User: The target is a TusA family sulfurtransferase from Thiomicrorhabdus indica: MELEQLENQCQEHLNALGLKCPMPVIKLQQTARKLEKNAIISIDFDDPAGAKDIANWAKVNKHQIESLIDLEKGQRIYMSVLANKVTK
The starting design is a 94-residue minibinder: SADDLIDEFLEKRISSGFISELFKEYRKARKKSKKAAEKVVDEQTEDAGEALFMNAKEFLEKRLGEDISEKEFEKIYYKNIKKFLEKKIEEQQQ

Predicted structure:
């Protein structure tokens, strides 16, 4: 899915800048529980371990990481909740 | 031991910021009842546990040199998180 489409479809934008492990993942987890399958969430974080923590958590919980973007301060992940894998 | 390795992982990965928020919520709930405070600990154990599950399992497997099933890992993992969080709350109370 292209970045512009992710931005347009994103239902929740989370700010986890300044938060350290495991708080960024918990914040994402609590929000994801409220959303329907295939909903798009974004989260901004600057914990150096944050991207790996989110990816590992998403894998176990069957969420799809759609994009990882470097920001001026930190990073942003776009994630789809319980997304079906699309494999060709 | 597996228990000691999980404790080592948790000491490294659970931030002081998380512990501060946990303690704040614990104290607020404790004013209501002991049961309310225990619920805070149980909910935070579940939340932190789910957040770190794969990271903790990978850490343990690497240190032991063998793969561990999710079912086997779960038998000891959440118990150790709860014990760890209870220890940190006790330390904050002085």
């Amino acid at each position: 899915m292209e970045l512009e489409q992710l931005e347009n479809q994103c239902q929740e934008h989370l700010n986890a800048l300044g938060l350290k492990c495991p708080m960024p993942v918990i914040k994402l987890q609590q929000t994801a529980r409220k959303l329907e399958k295939n909903a798009i969430i974004s989260i901004d974080f600057d914990d150096p371990a944050g991207a790996k923590d989110i990816a590992n958590w998403a894998k176990v919980n069957k969420h799809q990481i759609e994009s990882l973007i470097d920001l001026e301060k930190g990073q942003r992940i776009y994630m789809s909740v319980l997304a079906n894998k699309v494999t060709k | 031991s597996a228990d000691d390795l999980i404790d080592e992982f948790l000491e490294k990965r659970i931030s002081s910021g998380f512990i501060s928020e946990l303690f704040k919520e614990y104290r607020k709930a404790r004013k209501k009842s002991k049961k309310a405070a225990e619920k805070v600990v149980d909910e935070q154990t579940e939340d932190a546990g789910e957040a770190l599950f794969m990271n903790a399992k990978e850490f343990l497997e690497k240190r032991l040199g063998e793969d561990i099933s999710e079912k086997e890992f779960e038998k000891i993992y959440y118990k150790n998180i709860k014990k760890f969080l209870e220890k940190k709350i006790e330390e904050q109370q002085q």
Where do they meet?

Model: The site includes the target's loop from Lys20 to Pro22 and helical stretches from Met23 to Arg33 and Ala49 to Val60. The binder covers it with Arg13, the following loop, Phe18 and its third helix. All structures and binding effects here come from computation, not measurement.

User: How does a mutant with glycine in place of Asp47 and threonine in place of Met54 bind, compared with the start?

Model: It is predicted to bind far more weakly, with no reliable pose. Asp47 lies against the target's Ile26, hydrogen-bonds to Gln29 and Gln30, and forms a salt bridge with Arg33, while Met54 rests on the target's Asn56 and Val60. Glycine has no side chain and threonine is short, so either could be responsible. The start remains the baseline, the design to beat.

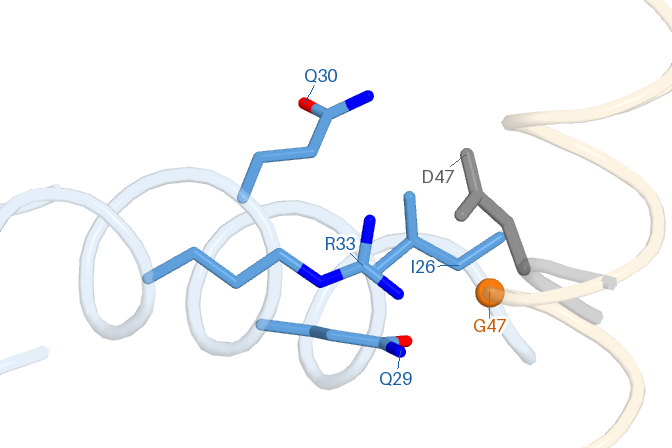
Glycine in place of Asp47 near the target's Ile26, Gln29, Gln30 and Arg33, with the old side chain gray, the new orange and the target blue. Dashes in these pictures mark polar contacts in a single prediction; the text goes by what most predictions agree on, which may be fewer bonds.

User: Would leucine in place of Phe18 and isoleucine in place of Glu50 raise or lower binding?

Model: Lower it sharply, the predictions say. Phe18 covers the target's Pro22, Met23 and Ile26, but the smaller leucine misses Ile26. Isoleucine still touches the target's Gln29 but cannot keep the salt bridge to Arg33. Both losses may matter.

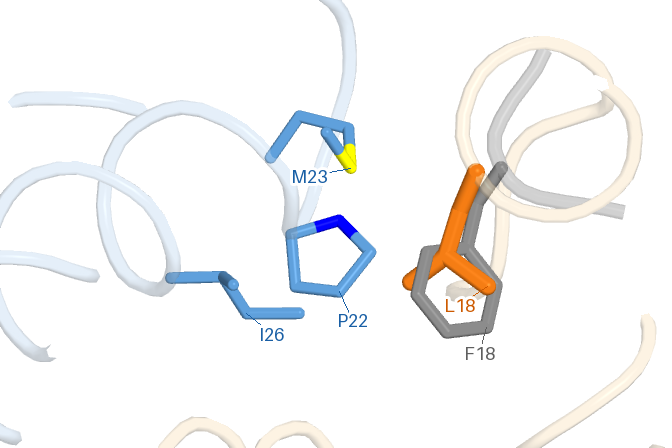
Leucine in place of Phe18, beside the target's Pro22, Met23 and Ile26.

User: Do methionine in place of Ile14 and isoleucine in place of Ala51 compromise recognition?

Model: Yes, predicted recognition is badly compromised, and no dependable pose emerges. Ile14 only grazes the target's Cys21 and Pro22, while Ala51 sits against its Val25. Crowding at position 51 is plausible, though this pair cannot establish it.

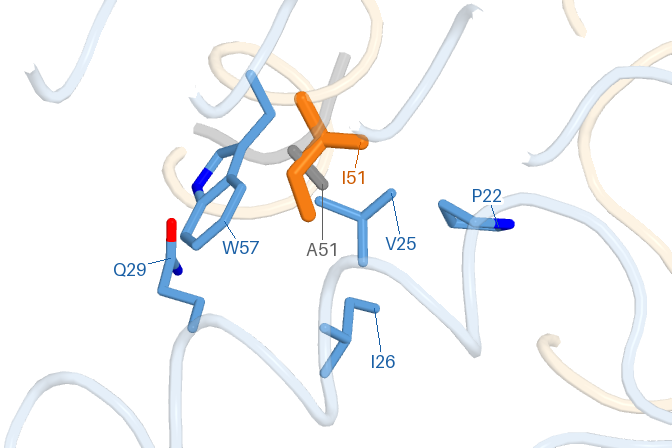
Isoleucine in place of Ala51, near the target's Val25, Ile26 and Trp57.

User: How does the binder fare with serine in place of Asn55 and glutamine in place of Glu58?

Model: It is predicted to bind more tightly and becomes the baseline. Serine keeps asparagine's hydrogen bonds to the target's Asp53 and Asn56. Gln58 adds a hydrogen bond to Asn56, which glutamate only brushed. That bond, or less negative charge near Asp53, may help, but neither mutation is isolated.

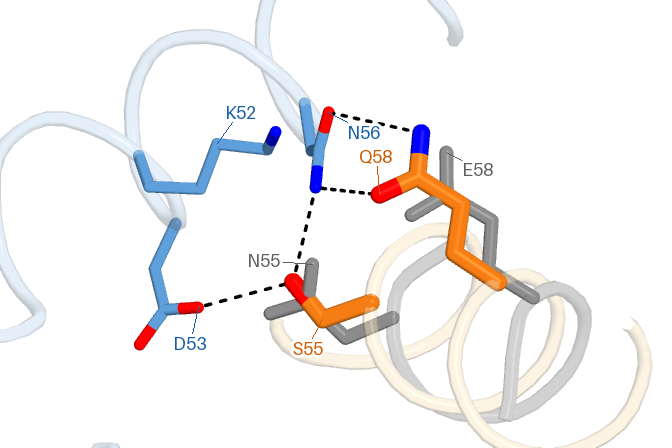
Serine in place of Asn55 and glutamine in place of Glu58, by the target's Lys52, Asp53 and Asn56.

User: Which way would arginine in place of Phe18 and valine in place of Ala51 move binding?

Model: Far down, by prediction, leaving no trustworthy pose. Arginine brings charge to the target's nonpolar Pro22, Met23 and Ile26, and valine adds bulk against its Val25. Either could spoil the fit.

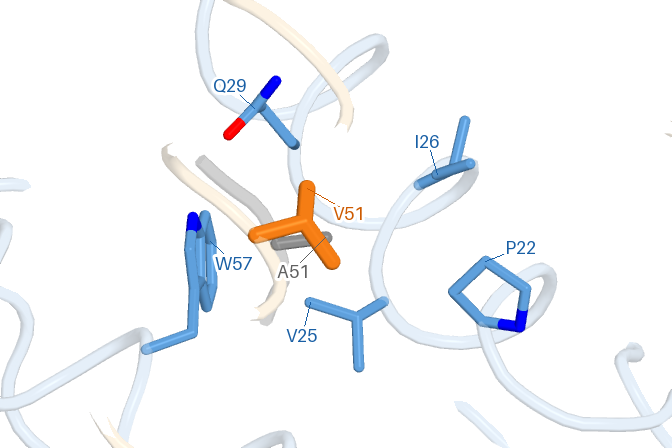
Valine in place of Ala51, near the target's Val25, Ile26 and Trp57.

User: Does recognition suffer with glutamine in place of Glu50 and aspartate in place of Ala51?

Model: Yes, severely in the model, which finds no convincing pose. Glutamine gives up the charge that pairs with the target's Arg33. Aspartate presses a charge against the target's Val25, and I suspect that is costlier, since burying a carboxylate is unfavorable.

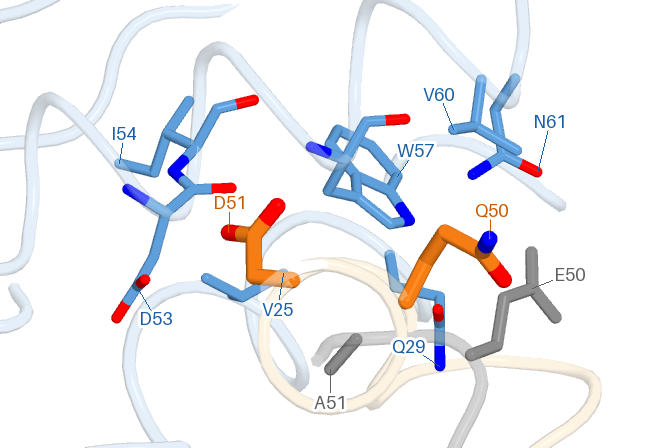
Aspartate in place of Ala51 and glutamine in place of Glu50, overlaid on the baseline's pose near the target's Val25, Gln29 and Trp57.

User: How does histidine in place of Met54 compare with the baseline?

Model: It is predicted to bind far more weakly. Histidine touches the target's Asn56 and Val60 just as methionine does, so the contacts alone don't explain it. A rigid, polar ring probably suits Val60 less than a flexible, nonpolar chain.

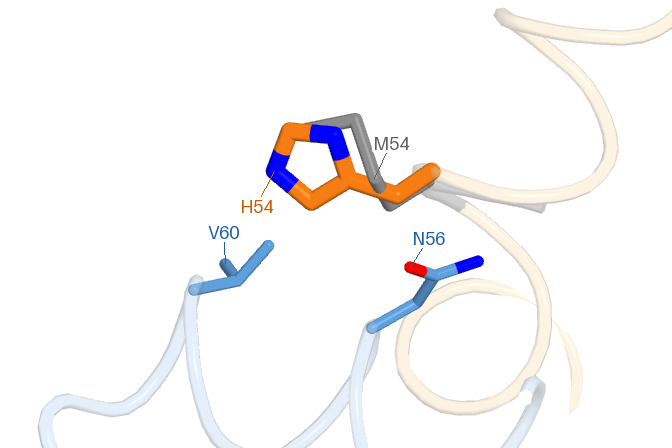
Histidine in place of Met54, beside the target's Asn56 and Val60.

User: Would glutamine in place of Ser15 and threonine in place of Ala51 strengthen or weaken binding?

Model: Weaken it greatly, according to the prediction, with no reliable pose. Ser15 nestles against the target's Lys20 and hydrogen-bonds to the backbone of Cys21, an arrangement the longer glutamine may disturb. Threonine also enlarges position 51, so the blame cannot be assigned.

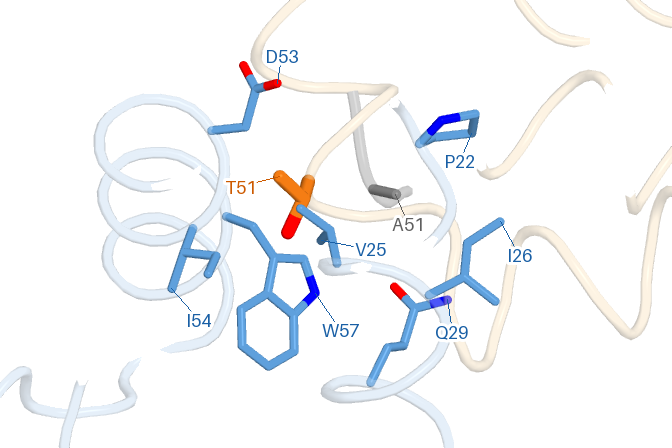
Threonine in place of Ala51, overlaid on the baseline's pose near the target's Val25, Ile26 and Trp57.

User: Is recognition compromised by valine in place of Asp47 and asparagine in place of Met54?

Model: Yes, the predicted loss is large. Valine keeps the contact with the target's Ile26 but loses the backbone hydrogen bond with Gln29 and the salt bridge to Arg33. Asparagine still touches the target's Asn56 and Val60, though with a polar group. A new hydrogen bond from the binder's Glu50 to Gln29 evidently does not compensate.

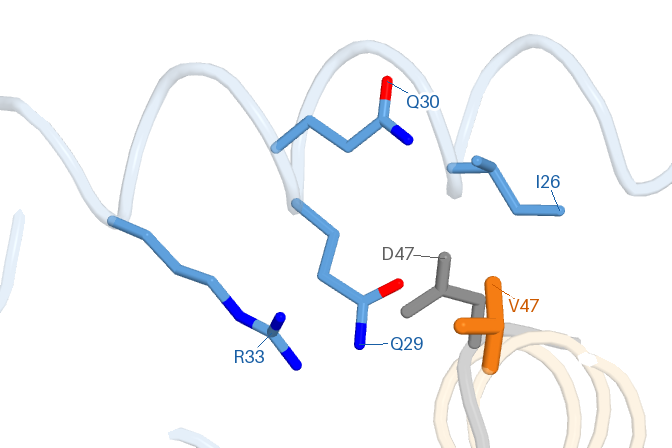
Valine in place of Asp47, near the target's Ile26, Gln29, Gln30 and Arg33.

User: Describe binding with alanine in place of Arg13 and threonine in place of Ser55.

Model: It is computed to be far weaker, and the pose is uncertain. Alanine cannot reproduce Arg13's contact with the target's Cys21 or its salt bridge to Asp53. Threonine retains a hydroxyl, but its branching might disturb the hydrogen bonds to the target's Asp53 and Asn56.

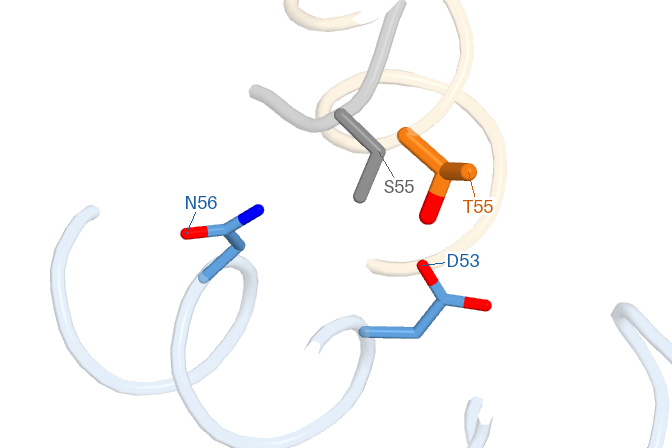
Threonine in place of Ser55, overlaid on the baseline's pose by the target's Asp53 and Asn56.

User: Would isoleucine in place of Ala51, on its own, raise or lower binding?

Model: Lower it drastically, the model says, again without a dependable pose. This time the mutation is isolated. Alanine's methyl group apparently fills the available room against the target's Val25, which would fit every mutant with a larger residue here.

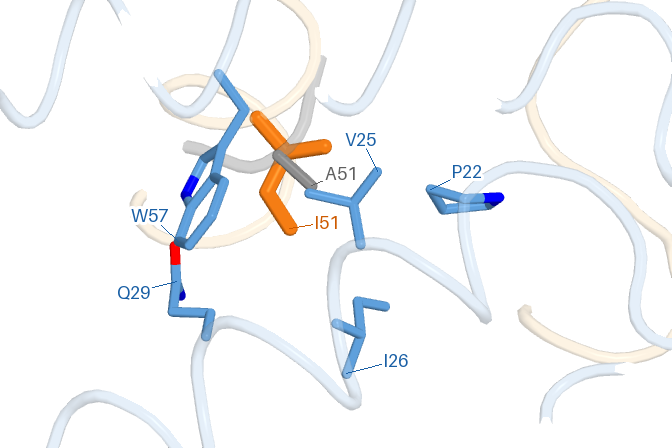
Isoleucine in place of Ala51, among the target's Pro22, Val25, Ile26, Gln29 and Trp57.

User: Do leucine in place of Met54 and asparagine in place of Ser55 impair recognition?

Model: No, predicted recognition is about the same, and the baseline stays. Leucine keeps the contacts with the target's Asn56 and Val60, and asparagine the hydrogen bonds to its Asp53 and Asn56. The binder's Gln58 loses its bond to Asn56, so a gain and a loss could be canceling.

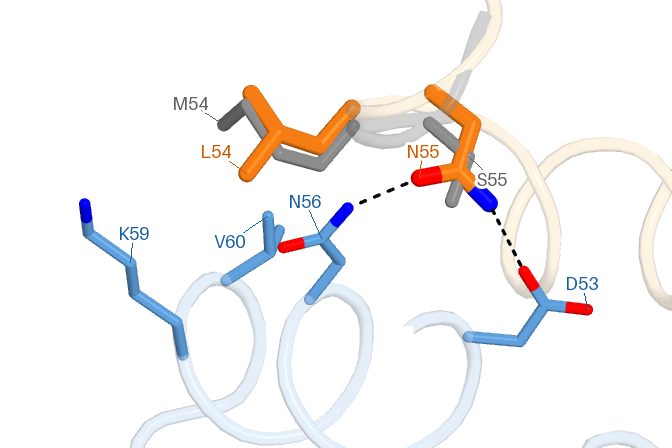
Leucine in place of Met54 and asparagine in place of Ser55, by the target's Asp53, Asn56 and Val60.

User: How does the mutant with glutamine in place of Glu50 and leucine in place of Met54 bind?

Model: More tightly, by prediction, so both mutations enter the baseline. Glutamine trades the salt bridge with the target's Arg33 for a hydrogen bond and loses the contact with Gln29. Leucine rests on the target's Asn56 and Val60 as before. The contacts don't explain the gain, though the less flexible leucine may pay less to settle into place.

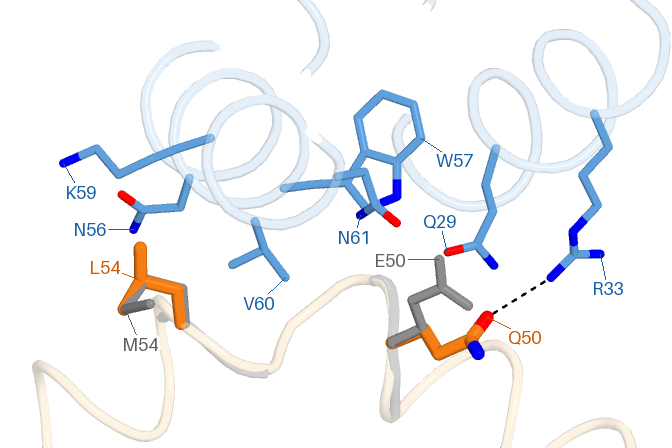
Leucine in place of Met54 and glutamine in place of Glu50, near the target's Gln29, Arg33, Asn56 and Val60.

User: Would glutamate in place of Asp47 be expected to raise or lower binding?

Model: Raise it, most likely, and this mutant becomes the baseline. Glutamate keeps the contact with the target's Ile26, the backbone hydrogen bond with Gln29 and the salt bridge to Arg33. It also adds a second hydrogen bond to Gln29, probably because the extra carbon extends its reach.

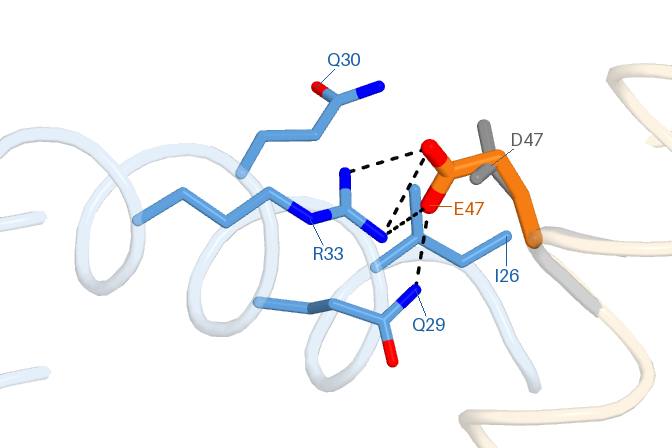
Glutamate in place of Asp47, near the target's Ile26, Gln29, Gln30 and Arg33.

User: Does glycine in place of the binder's Ala29 compromise recognition?

Model: No, it is essentially unaffected in the model. This position in the second helix makes no lasting contact with the target as either residue. The baseline keeps alanine.

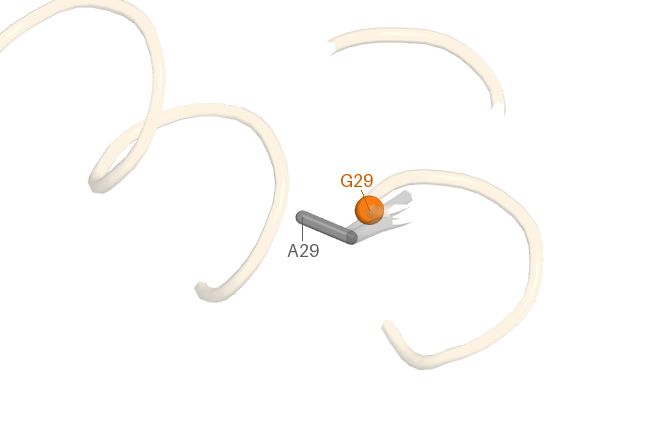
Glycine in place of the binder's Ala29, with no target residue close enough to draw.

User: How does binding compare with aspartate in place of Arg13 and asparagine in place of Leu54?

Model: It is predicted to be far weaker, with no credible pose. Aspartate puts a negative charge where arginine paired with the target's Asp53, inviting repulsion. Asparagine removes nonpolar cover from the target's Val60. Either may be enough.

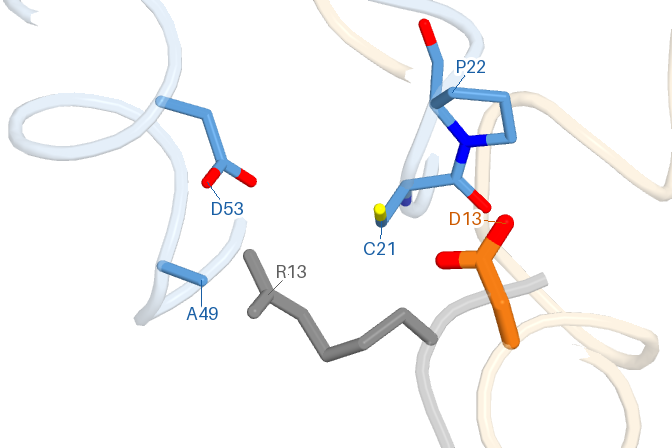
Aspartate in place of Arg13, overlaid on the baseline's pose near the target's Cys21, Pro22, Ala49 and Asp53.

User: Would lysine in place of Asp7 push binding up or down?

Model: Neither, as predicted binding is about unchanged. Neither side chain steadily touches the target from this spot in the first helix, which probably explains why reversing the charge matters little. The baseline keeps aspartate.

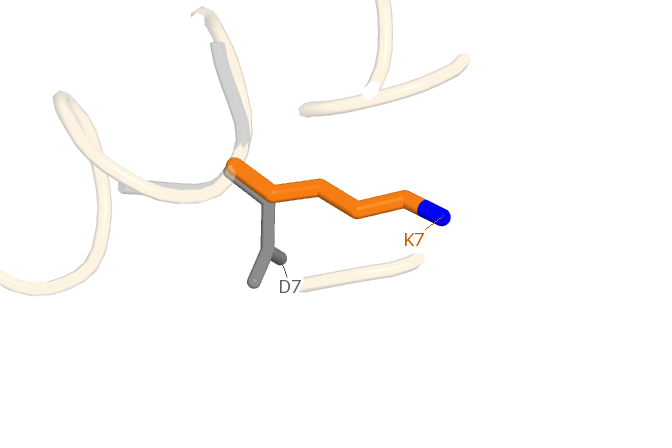
Lysine in place of Asp7, with no target residue close enough to draw.

User: Do glutamate in place of Gln50 and alanine in place of Gln92 harm recognition?

Model: No, computed recognition is much the same, and the baseline stands. Glutamate restores the salt bridge to the target's Arg33, and position 92 has no steady target contact. Since either residue seems to serve at position 50, Leu54 may account for the earlier paired gain, though it was never tested alone.

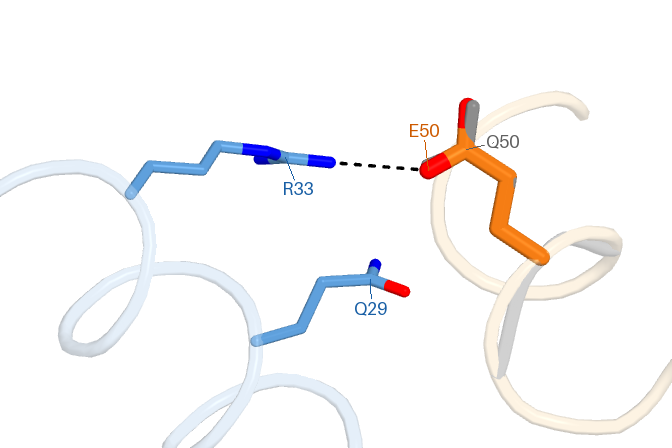
Glutamate in place of Gln50, beside the target's Gln29 and Arg33.

User: Which design comes out best overall?

Model: The one carrying Glu47, Gln50, Leu54, Ser55 and Gln58. It is predicted to bind far better than the start, with a confidently modelled interface.
Its sequence is: SADDLIDEFLEKRISSGFISELFKEYRKARKKSKKAAEKVVDEQTEEAGQALFLSAKQFLEKRLGEDISEKEFEKIYYKNIKKFLEKKIEEQQQ

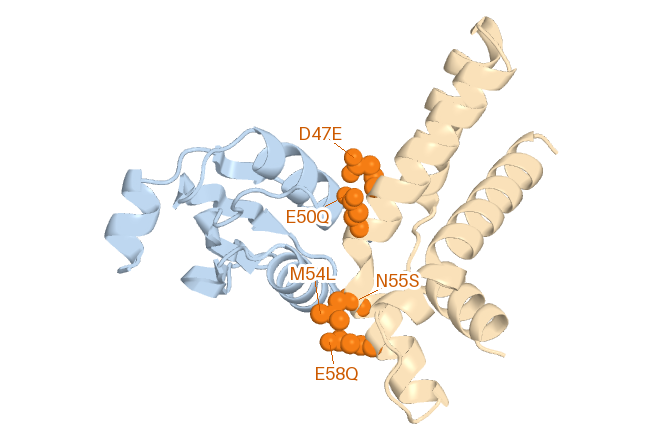
The final complex, with the target pale blue, the binder pale orange and side chains that differ from the start as orange spheres.

User: What does this target want from a binder?

Model: The predictions favor nonpolar cover bordered by polar partners. The binder's Phe18 spans the target's Pro22, Met23 and Ile26, while the binder's Ile14 and Leu52 add packing around Pro22. Position 51 favors tiny alanine against the target's Val25, and position 54 favors leucine or methionine against its Val60.

Around these, the binder's Arg13 pairs with the target's Asp53, and its Ser15 holds the backbone of the target's Cys21. Position 47 favors an acid, preferably glutamate, for the target's Gln29 and Arg33, and position 50 accepts glutamine or glutamate facing Arg33. The binder's Ser55 and Gln58 together supply hydrogen bonds to the target's Asp53 and Asn56.

The clearest things to avoid are bulk at binder position 51 and polar residues at 54. Replacing Arg13, Ser15 or Phe18, or removing the acid at 47, also looks risky, although that evidence comes only from paired mutations. The changes tried away from the interface make little predicted difference.